User: The target is the multifunctional methyltransferase subunit trm112 from Dothideomycetidae.

Target sequence: MKLLTLNFLTCARKTCKSSPASFPLHPKDAELEQVETEMNAVFLRNILPRLEWEAMRSITTELGLPNLPAETPASEDLVEKDGNGDGDGKDDEAAAGPSQIARDLHALLMETCIASGKLVCGNCGHEYAVKEGIANFLLPSHMV

Starting minibinder sequence: QNHNYRKLSKKELYEIALLLREAARHITDEEMKEIFRSIGFDKGEAQFVFEVVMAKINAGQIDGVAKFVELYFSDRQQHELRELLKEVLASQ

All structures and binding effects discussed here are computed predictions, not laboratory measurements.

The first candidate is F68K, in the binder's helix 4, where F68 rests against the target's F8. Briefly: F68K and predicted binding?

Advisor: Impairs it severely. The binder no longer has a reliable placement on the target. Lysine probably fails to replace the contact between two aromatic rings, and it brings a charge up to a nonpolar surface.

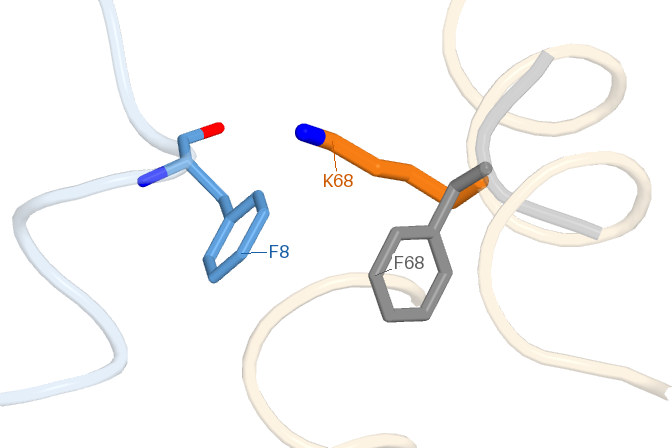
F68K is overlaid on the earlier pose beside target F8, with the old side chain gray, the new one orange and the target's residues blue. Throughout, dashed lines are the polar contacts of just the one model drawn; some don't hold up in repeat predictions, and the text doesn't count them.

User: In helix 3, F48 nestles among the target's L4, T5, F8, F43 and I47, while A55 touches its F137. If we swap in F48R and A55V, is the binder expected to hold on any differently?

Advisor: Yes, it is expected to lose much of its hold, and no clear bound arrangement emerges. Burying arginine in a mostly hydrophobic pocket is a likely cost, though the bulkier valine may contribute too.

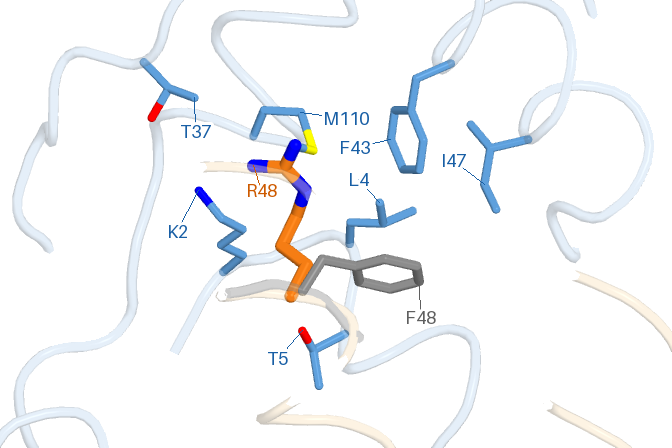
F48R is overlaid on the earlier pose among target L4, T5, F43 and I47.

User: Take the same two positions, facing that pocket and target F137. Is a candidate with F48D and A55G predicted to bind more tightly than the starting design?

Advisor: No; predicted binding is far weaker, with no trustworthy pose. Aspartate would leave the pocket underfilled and bury a charge, while glycine removes a methyl group and can loosen a helix. Their effects cannot be separated here.

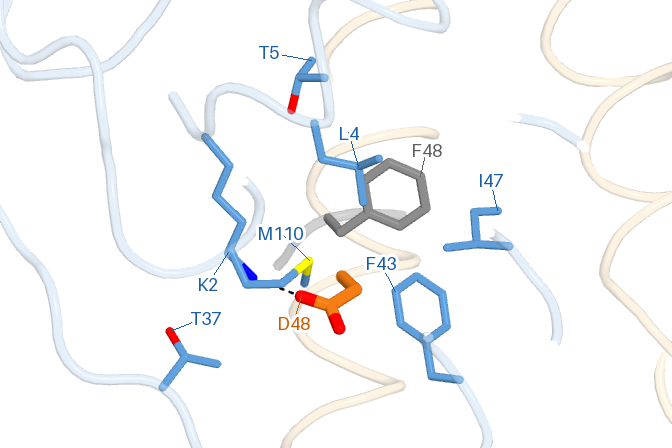
F48D is shown with target L4, T5, F43 and I47.

User: One helical turn from the pocket-filling F48, the binder's V52 touches target F8. What is the net predicted effect of F48Y with V52S?

Advisor: A large net loss in binding, leaving the binder's position uncertain. Both mutations put a hydroxyl against nonpolar target surface, and either could be costly if it sheds water without finding a hydrogen-bond partner.

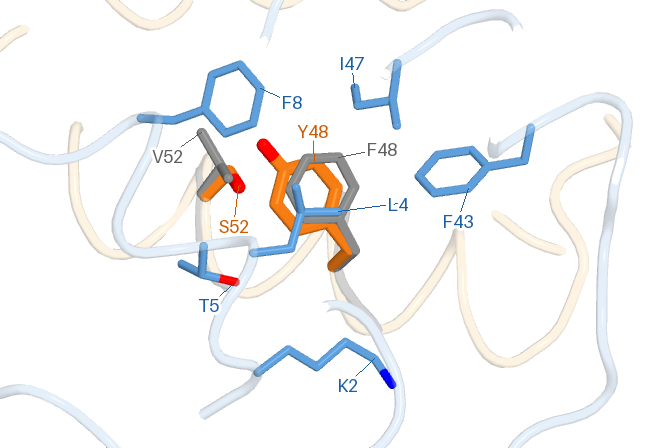
F48Y and V52S are overlaid on the earlier pose near target L4, T5, F8, F43 and I47.

User: V52 shares target F8 with Y72 of binder helix 4, which also meets the target's I47 and R50. Give a verdict on V52W with Y72Q: tighter, looser or the same?

Advisor: Far looser, by prediction, and without a dependable pose. Tryptophan may be too large for the valine's space, and glutamine gives up a broad ring surface. Either might disrupt the packing around target F8.

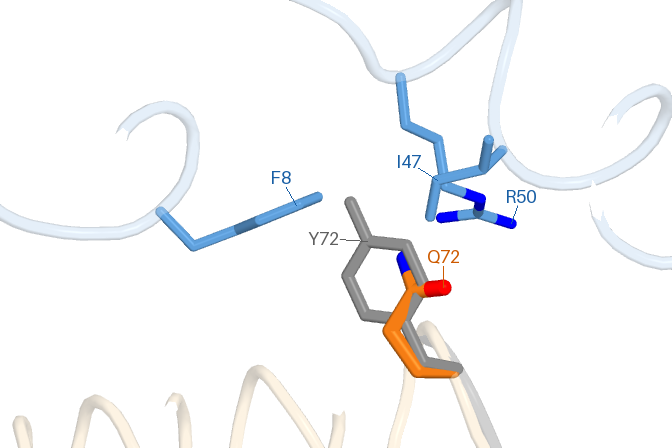
Y72Q is overlaid on the earlier pose beside target F8, I47 and R50.

User: E45, in helix 3, hydrogen-bonds to the target's N40 and leans on its F43, while V52 meets its F8. Briefly: E45R plus V52A and binding?

Advisor: Impairs it greatly in the prediction, which finds no convincing complex. Arginine reverses the charge and cannot accept a hydrogen bond as glutamate does, and alanine covers less of target F8. Both are plausible causes.

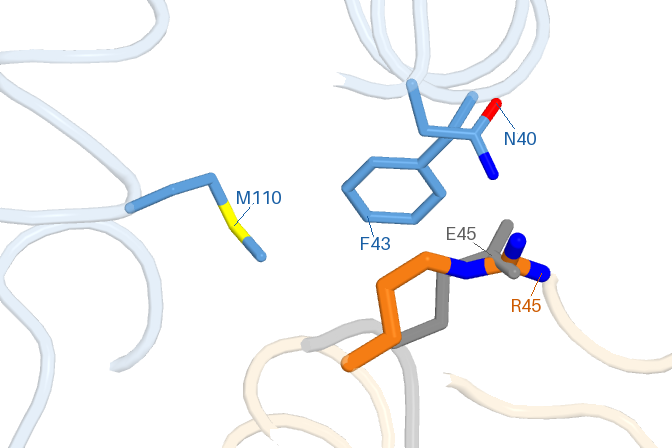
E45R is shown with target N40, F43 and M110.

User: If we swap in F68Y, changing the helix 4 ring that lies against target F8, does the binder hold on any differently?

Advisor: Yes, its modelled hold is much weaker, and its placement becomes unreliable. Only a hydroxyl is added, so aromatic character alone seems insufficient. Together with F68K, this suggests a snug site that tolerates polar groups poorly.

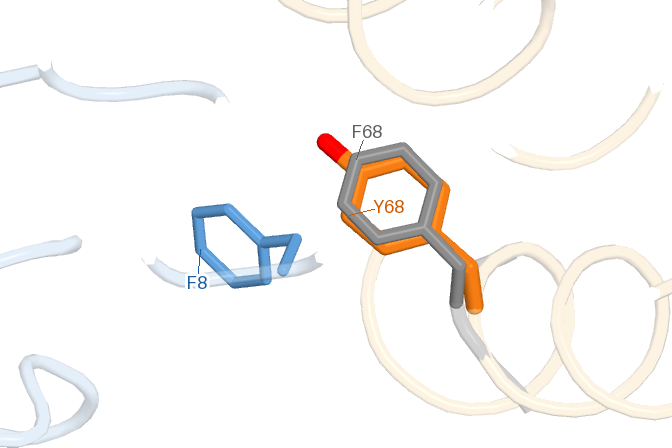
F68Y is shown with target F8.

User: E45F replaces the glutamate that contacts the target's N40 and F43. Does this candidate bind more tightly than the best design so far?

Advisor: No; predicted binding is weaker, so the starting design stays. F45 still touches target F43, but the hydrogen bond to N40 is gone, and the binder's F48 loses contact with target I47. Extra hydrophobic surface apparently does not make up for those losses.

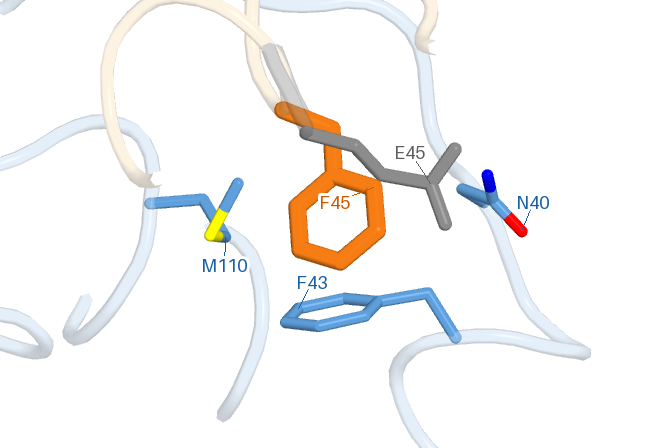
E45F is shown with target N40, F43 and M110.

User: E51, in helix 3, touches the target's M1 and T5 and hydrogen-bonds to T5 and the K2 backbone. What is the net effect of E51W together with E45V, at the position bonded to target N40?

Advisor: A large net loss in computed binding, with no well-defined pose. Neither new side chain can accept the hydrogen bonds a glutamate can, which may explain the result, though neither mutation can be blamed individually.

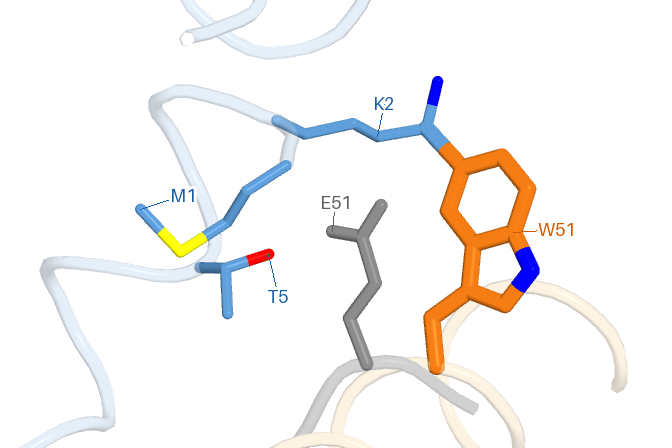
E51W is shown with target M1, K2 and T5.

User: Q61, in the loop between binder helices 3 and 4, only grazes the target's T10, C11 and A12. Give a verdict on Q61R: tighter, looser or the same?

Advisor: Tighter, as predicted, and Q61R is carried forward in the best design so far. R61 hydrogen-bonds to the backbone of target C11, A12 and R13 and lies against A12. The binder's E51 also gains packing against target K2. Arginine's reach and multiple hydrogen-bond donors probably suit the backbone carbonyls of this target loop.

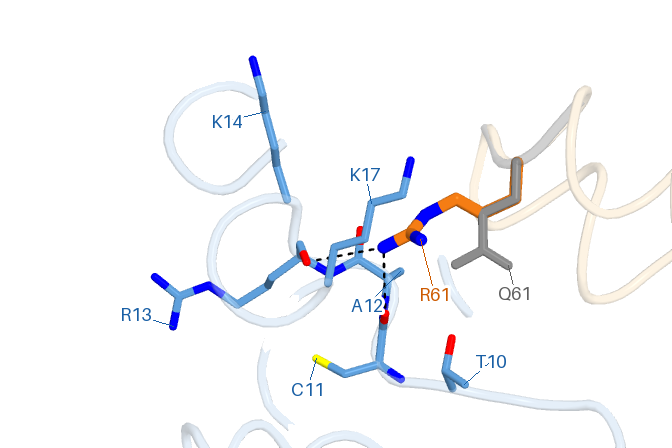
Q61R is shown with target T10, C11, A12, R13, K14 and K17.

User: In this design, the binder's A55 sits against target L9 and F137. Briefly: A55V alone and binding?

Advisor: Impairs it sharply, according to the prediction, and the binder finds no secure position. The space seems to fit a methyl group but not a branched side chain. Valine is also less comfortable in a helix than alanine.

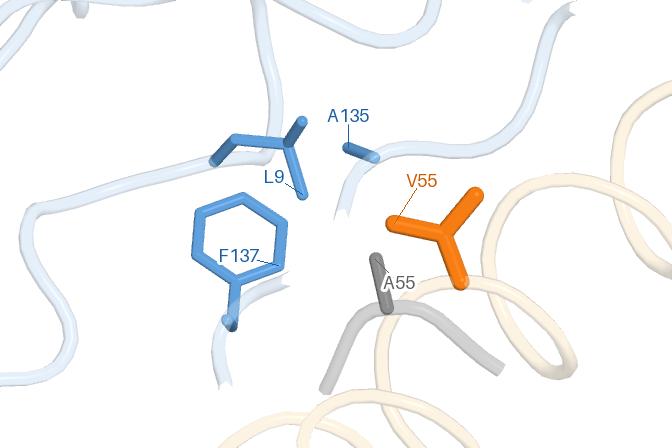
A55V is shown with target L9, A135 and F137.

User: A59, near the end of helix 3, touches the target's A12 and F137. If we swap in A59G, does the binder hold on any differently?

Advisor: Yes, it is predicted to hold on far less well. G59 hardly reaches either target residue, and the binder's E51 loses its packing against target K2. The missing methyl group and a more flexible helix end may both matter in this setting.

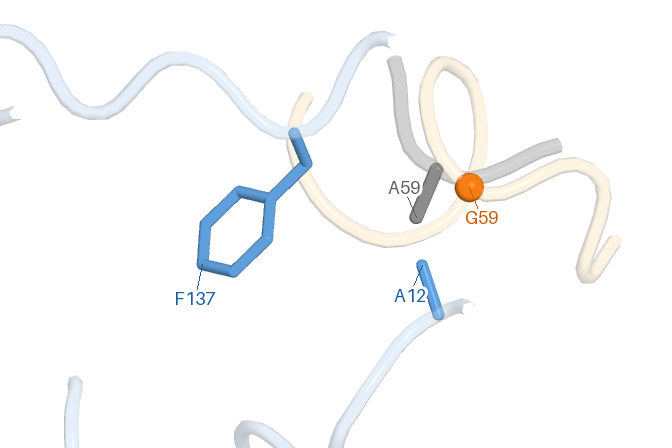
A59G is shown with target A12 and F137.

User: E51F replaces the glutamate that lies against target M1, K2 and T5 and hydrogen-bonds to the latter two. Does it bind more tightly than the best design so far?

Advisor: No; modelled binding is much weaker, with no credible bound arrangement. This single mutation suggests that the target's N-terminal segment needs a hydrogen-bond partner, which a phenyl ring cannot provide.

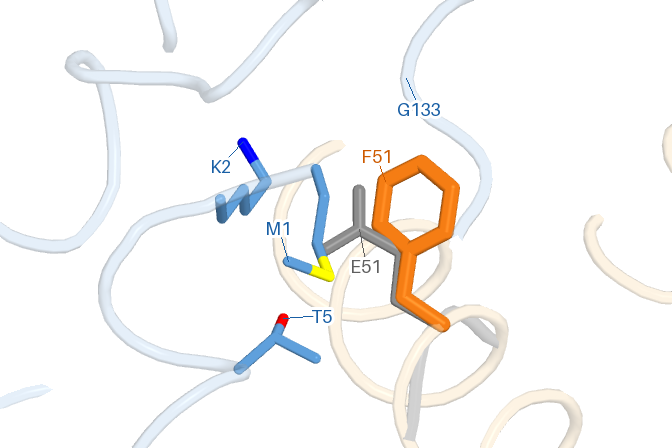
E51F is overlaid on the earlier pose near target M1, K2, T5 and G133.

User: G44, early in helix 3, makes only glancing contact with the target's K2, T37 and M110. What is the net effect of G44L?

Advisor: A large net loss in predicted binding, and the pose becomes uncertain. The glycine's sparse contacts do not explain this. It may allow a close approach or a backbone shape that leucine prevents.

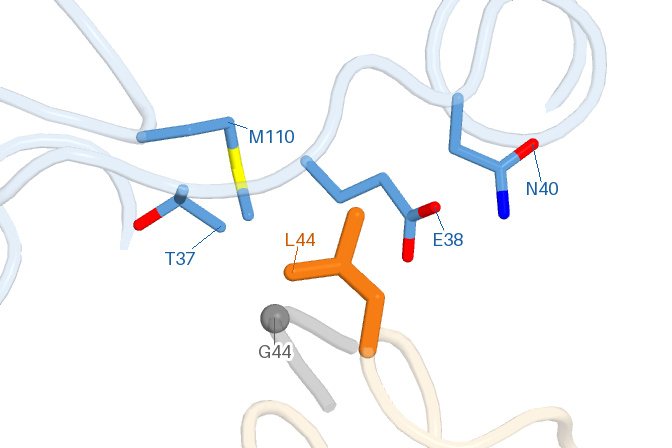
G44L is shown with target T37, E38, N40 and M110.

User: In the binder loop just before that lightly touching glycine, D42 hydrogen-bonds to target N40. Give a verdict on D42A with G44Q: tighter, looser or the same?

Advisor: Much looser in the prediction. Q44 meets target T37 and E38 and bonds to the E38 backbone, and R61 gains contact with target K17. However, neither A42 nor E45 bonds to target N40, Q47 leaves target K2, and E51 leaves target M1. The new contacts apparently cannot repay those losses, though each mutation's share is unknown.

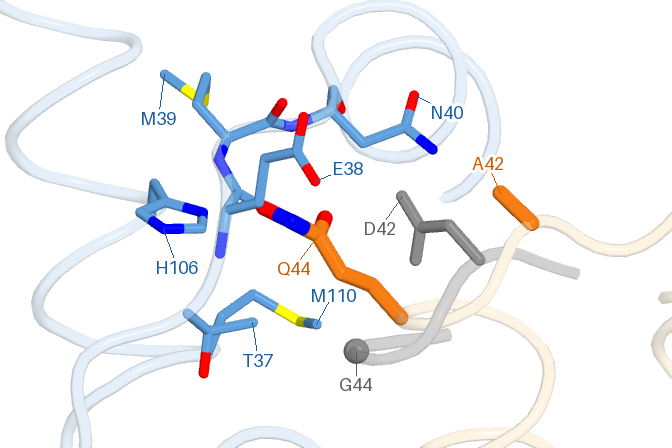
G44Q and D42A are shown with target T37, E38, N40 and M110.

User: The binder's A59 contacts target A12 and F137, and its Y72 contacts target F8, I47 and R50. Briefly: A59G plus Y72I and binding?

Advisor: Improves it in the prediction, so both mutations join Q61R in the best design so far. I72 touches only target F8, and the binder's L71 now meets F8 too. G59 again just skims target A12 and F137, and E51 loses its packing against target K2.

Since A59G alone is harmful, Y72I accounts for the turnaround, perhaps because the smaller isoleucine lets helix 4 settle around target F8. Without a candidate carrying Y72I alone, it is unclear whether glycine helps here or is merely tolerated.

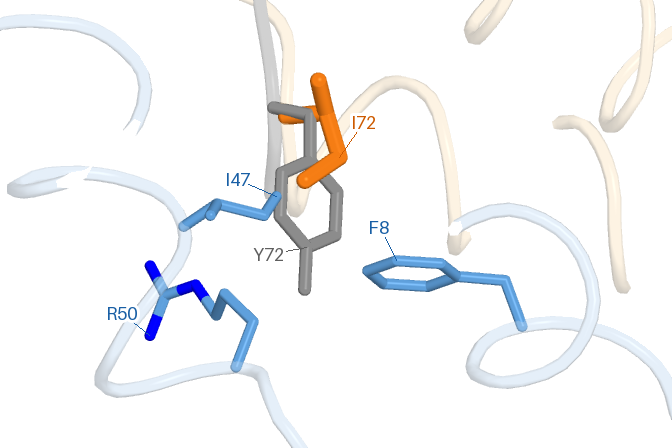
Y72I is shown with target F8, I47 and R50.

User: A55 still lies against the target's L9 and F137. If we swap in A55K, does this updated binder hold on any differently?

Advisor: Yes, its computed hold drops steeply, with no reliable placement. Lysine probably forces both length and charge into a small nonpolar space. As with valine, the simplest reading is that there is little room beyond alanine.

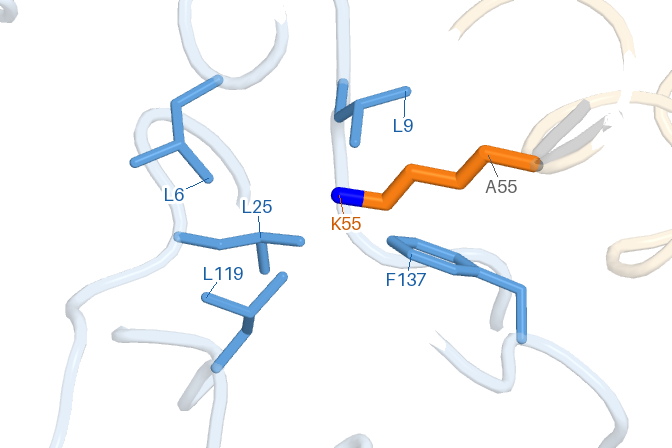
A55K is overlaid on the earlier pose among target L6, L9, L25, L119 and F137.

User: F48 still occupies the pocket formed by target L4, T5, F8, F43 and I47. Does F48Y on its own bind more tightly than the best design so far?

Advisor: No; binding is predicted to be far weaker, and no clear pose results. Here the added hydroxyl is enough to do the damage without V52S. The pocket likely lacks either the room or a polar partner for it.

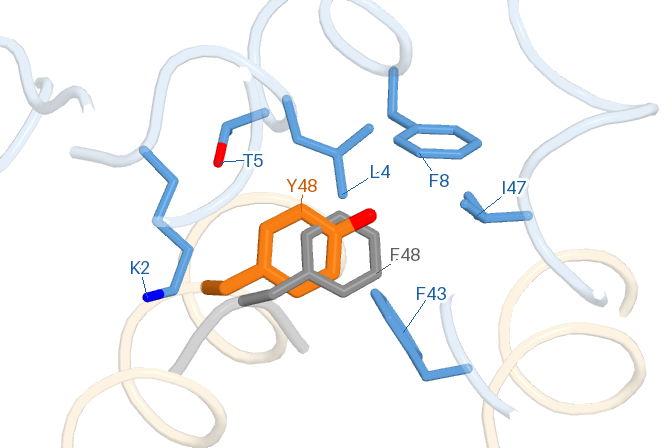
F48Y is shown with target L4, T5, F8, F43 and I47.

User: E51 touches target M1 and bonds to T5 and the K2 backbone, while N58, further along helix 3, touches target L138. What is the net effect of E51L with N58S?

Advisor: A large net loss in modelled binding, and the binder shifts position. L51 has no consistent target contact, and S58 only brushes target V144. The binder's Q47, F48 and V52 lose contact with target K2, I47 and T5, respectively. Losing the glutamate's hydrogen bonds is a likely cause, in line with E51F, but N58S may contribute.

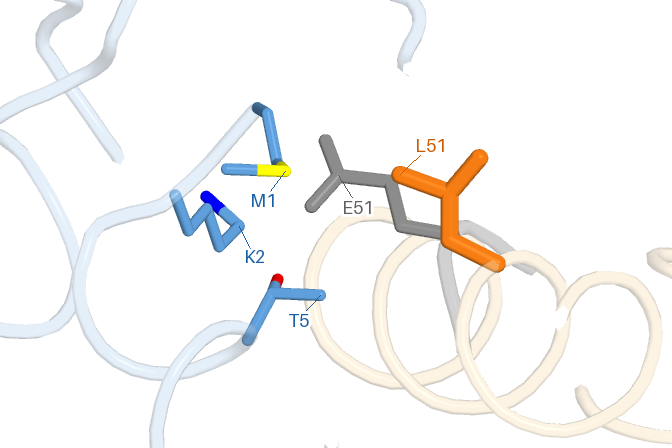
E51L is shown with target M1, K2 and T5.

User: Which design comes out best overall?

Advisor: The one carrying A59G, Q61R and Y72I. Its predicted binding is far better than the starting design's, and its interface is modelled with confidence.

Final sequence: QNHNYRKLSKKELYEIALLLREAARHITDEEMKEIFRSIGFDKGEAQFVFEVVMAKINGGRIDGVAKFVELIFSDRQQHELRELLKEVLASQ

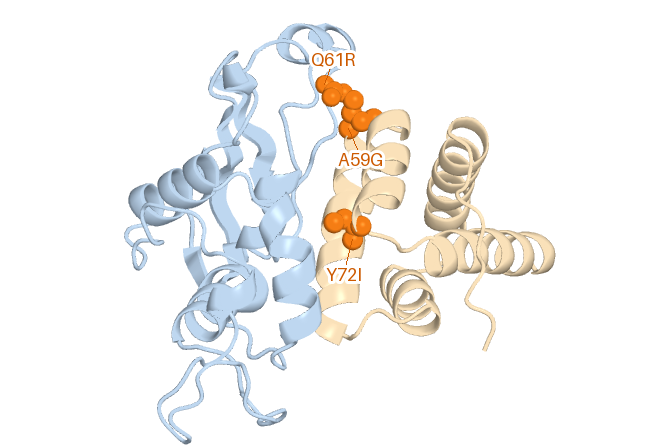
The final complex is shown with the target pale blue, the binder pale orange and the mutated positions 59, 61 and 72 as orange spheres.

User: What does this target want from a binder?

Advisor: The predictions favor a closely fitted hydrophobic center. Phenylalanine at binder position 48 fills the pocket of target L4, T5, F8, F43 and I47, while the binder's V52, F68, L71 and I72 gather around target F8. A small alanine at 55 suits target L9 and F137. Glycine at 59 is favored only in company with isoleucine at 72.

Around that center, they favor specific polar partners: D42 and E45 for target N40, E51 for target T5 and the K2 backbone, and arginine at 61 for the target backbone from C11 to R13. The final model also has K56 bonding to the backbone of target F8 and D63 forming a salt bridge with target K17, though no candidate tests either.

The predictions argue against charges or hydroxyls at binder positions 48 and 68, larger side chains at 44 and 55, and hydrophobic replacements for the glutamates at 45 and 51.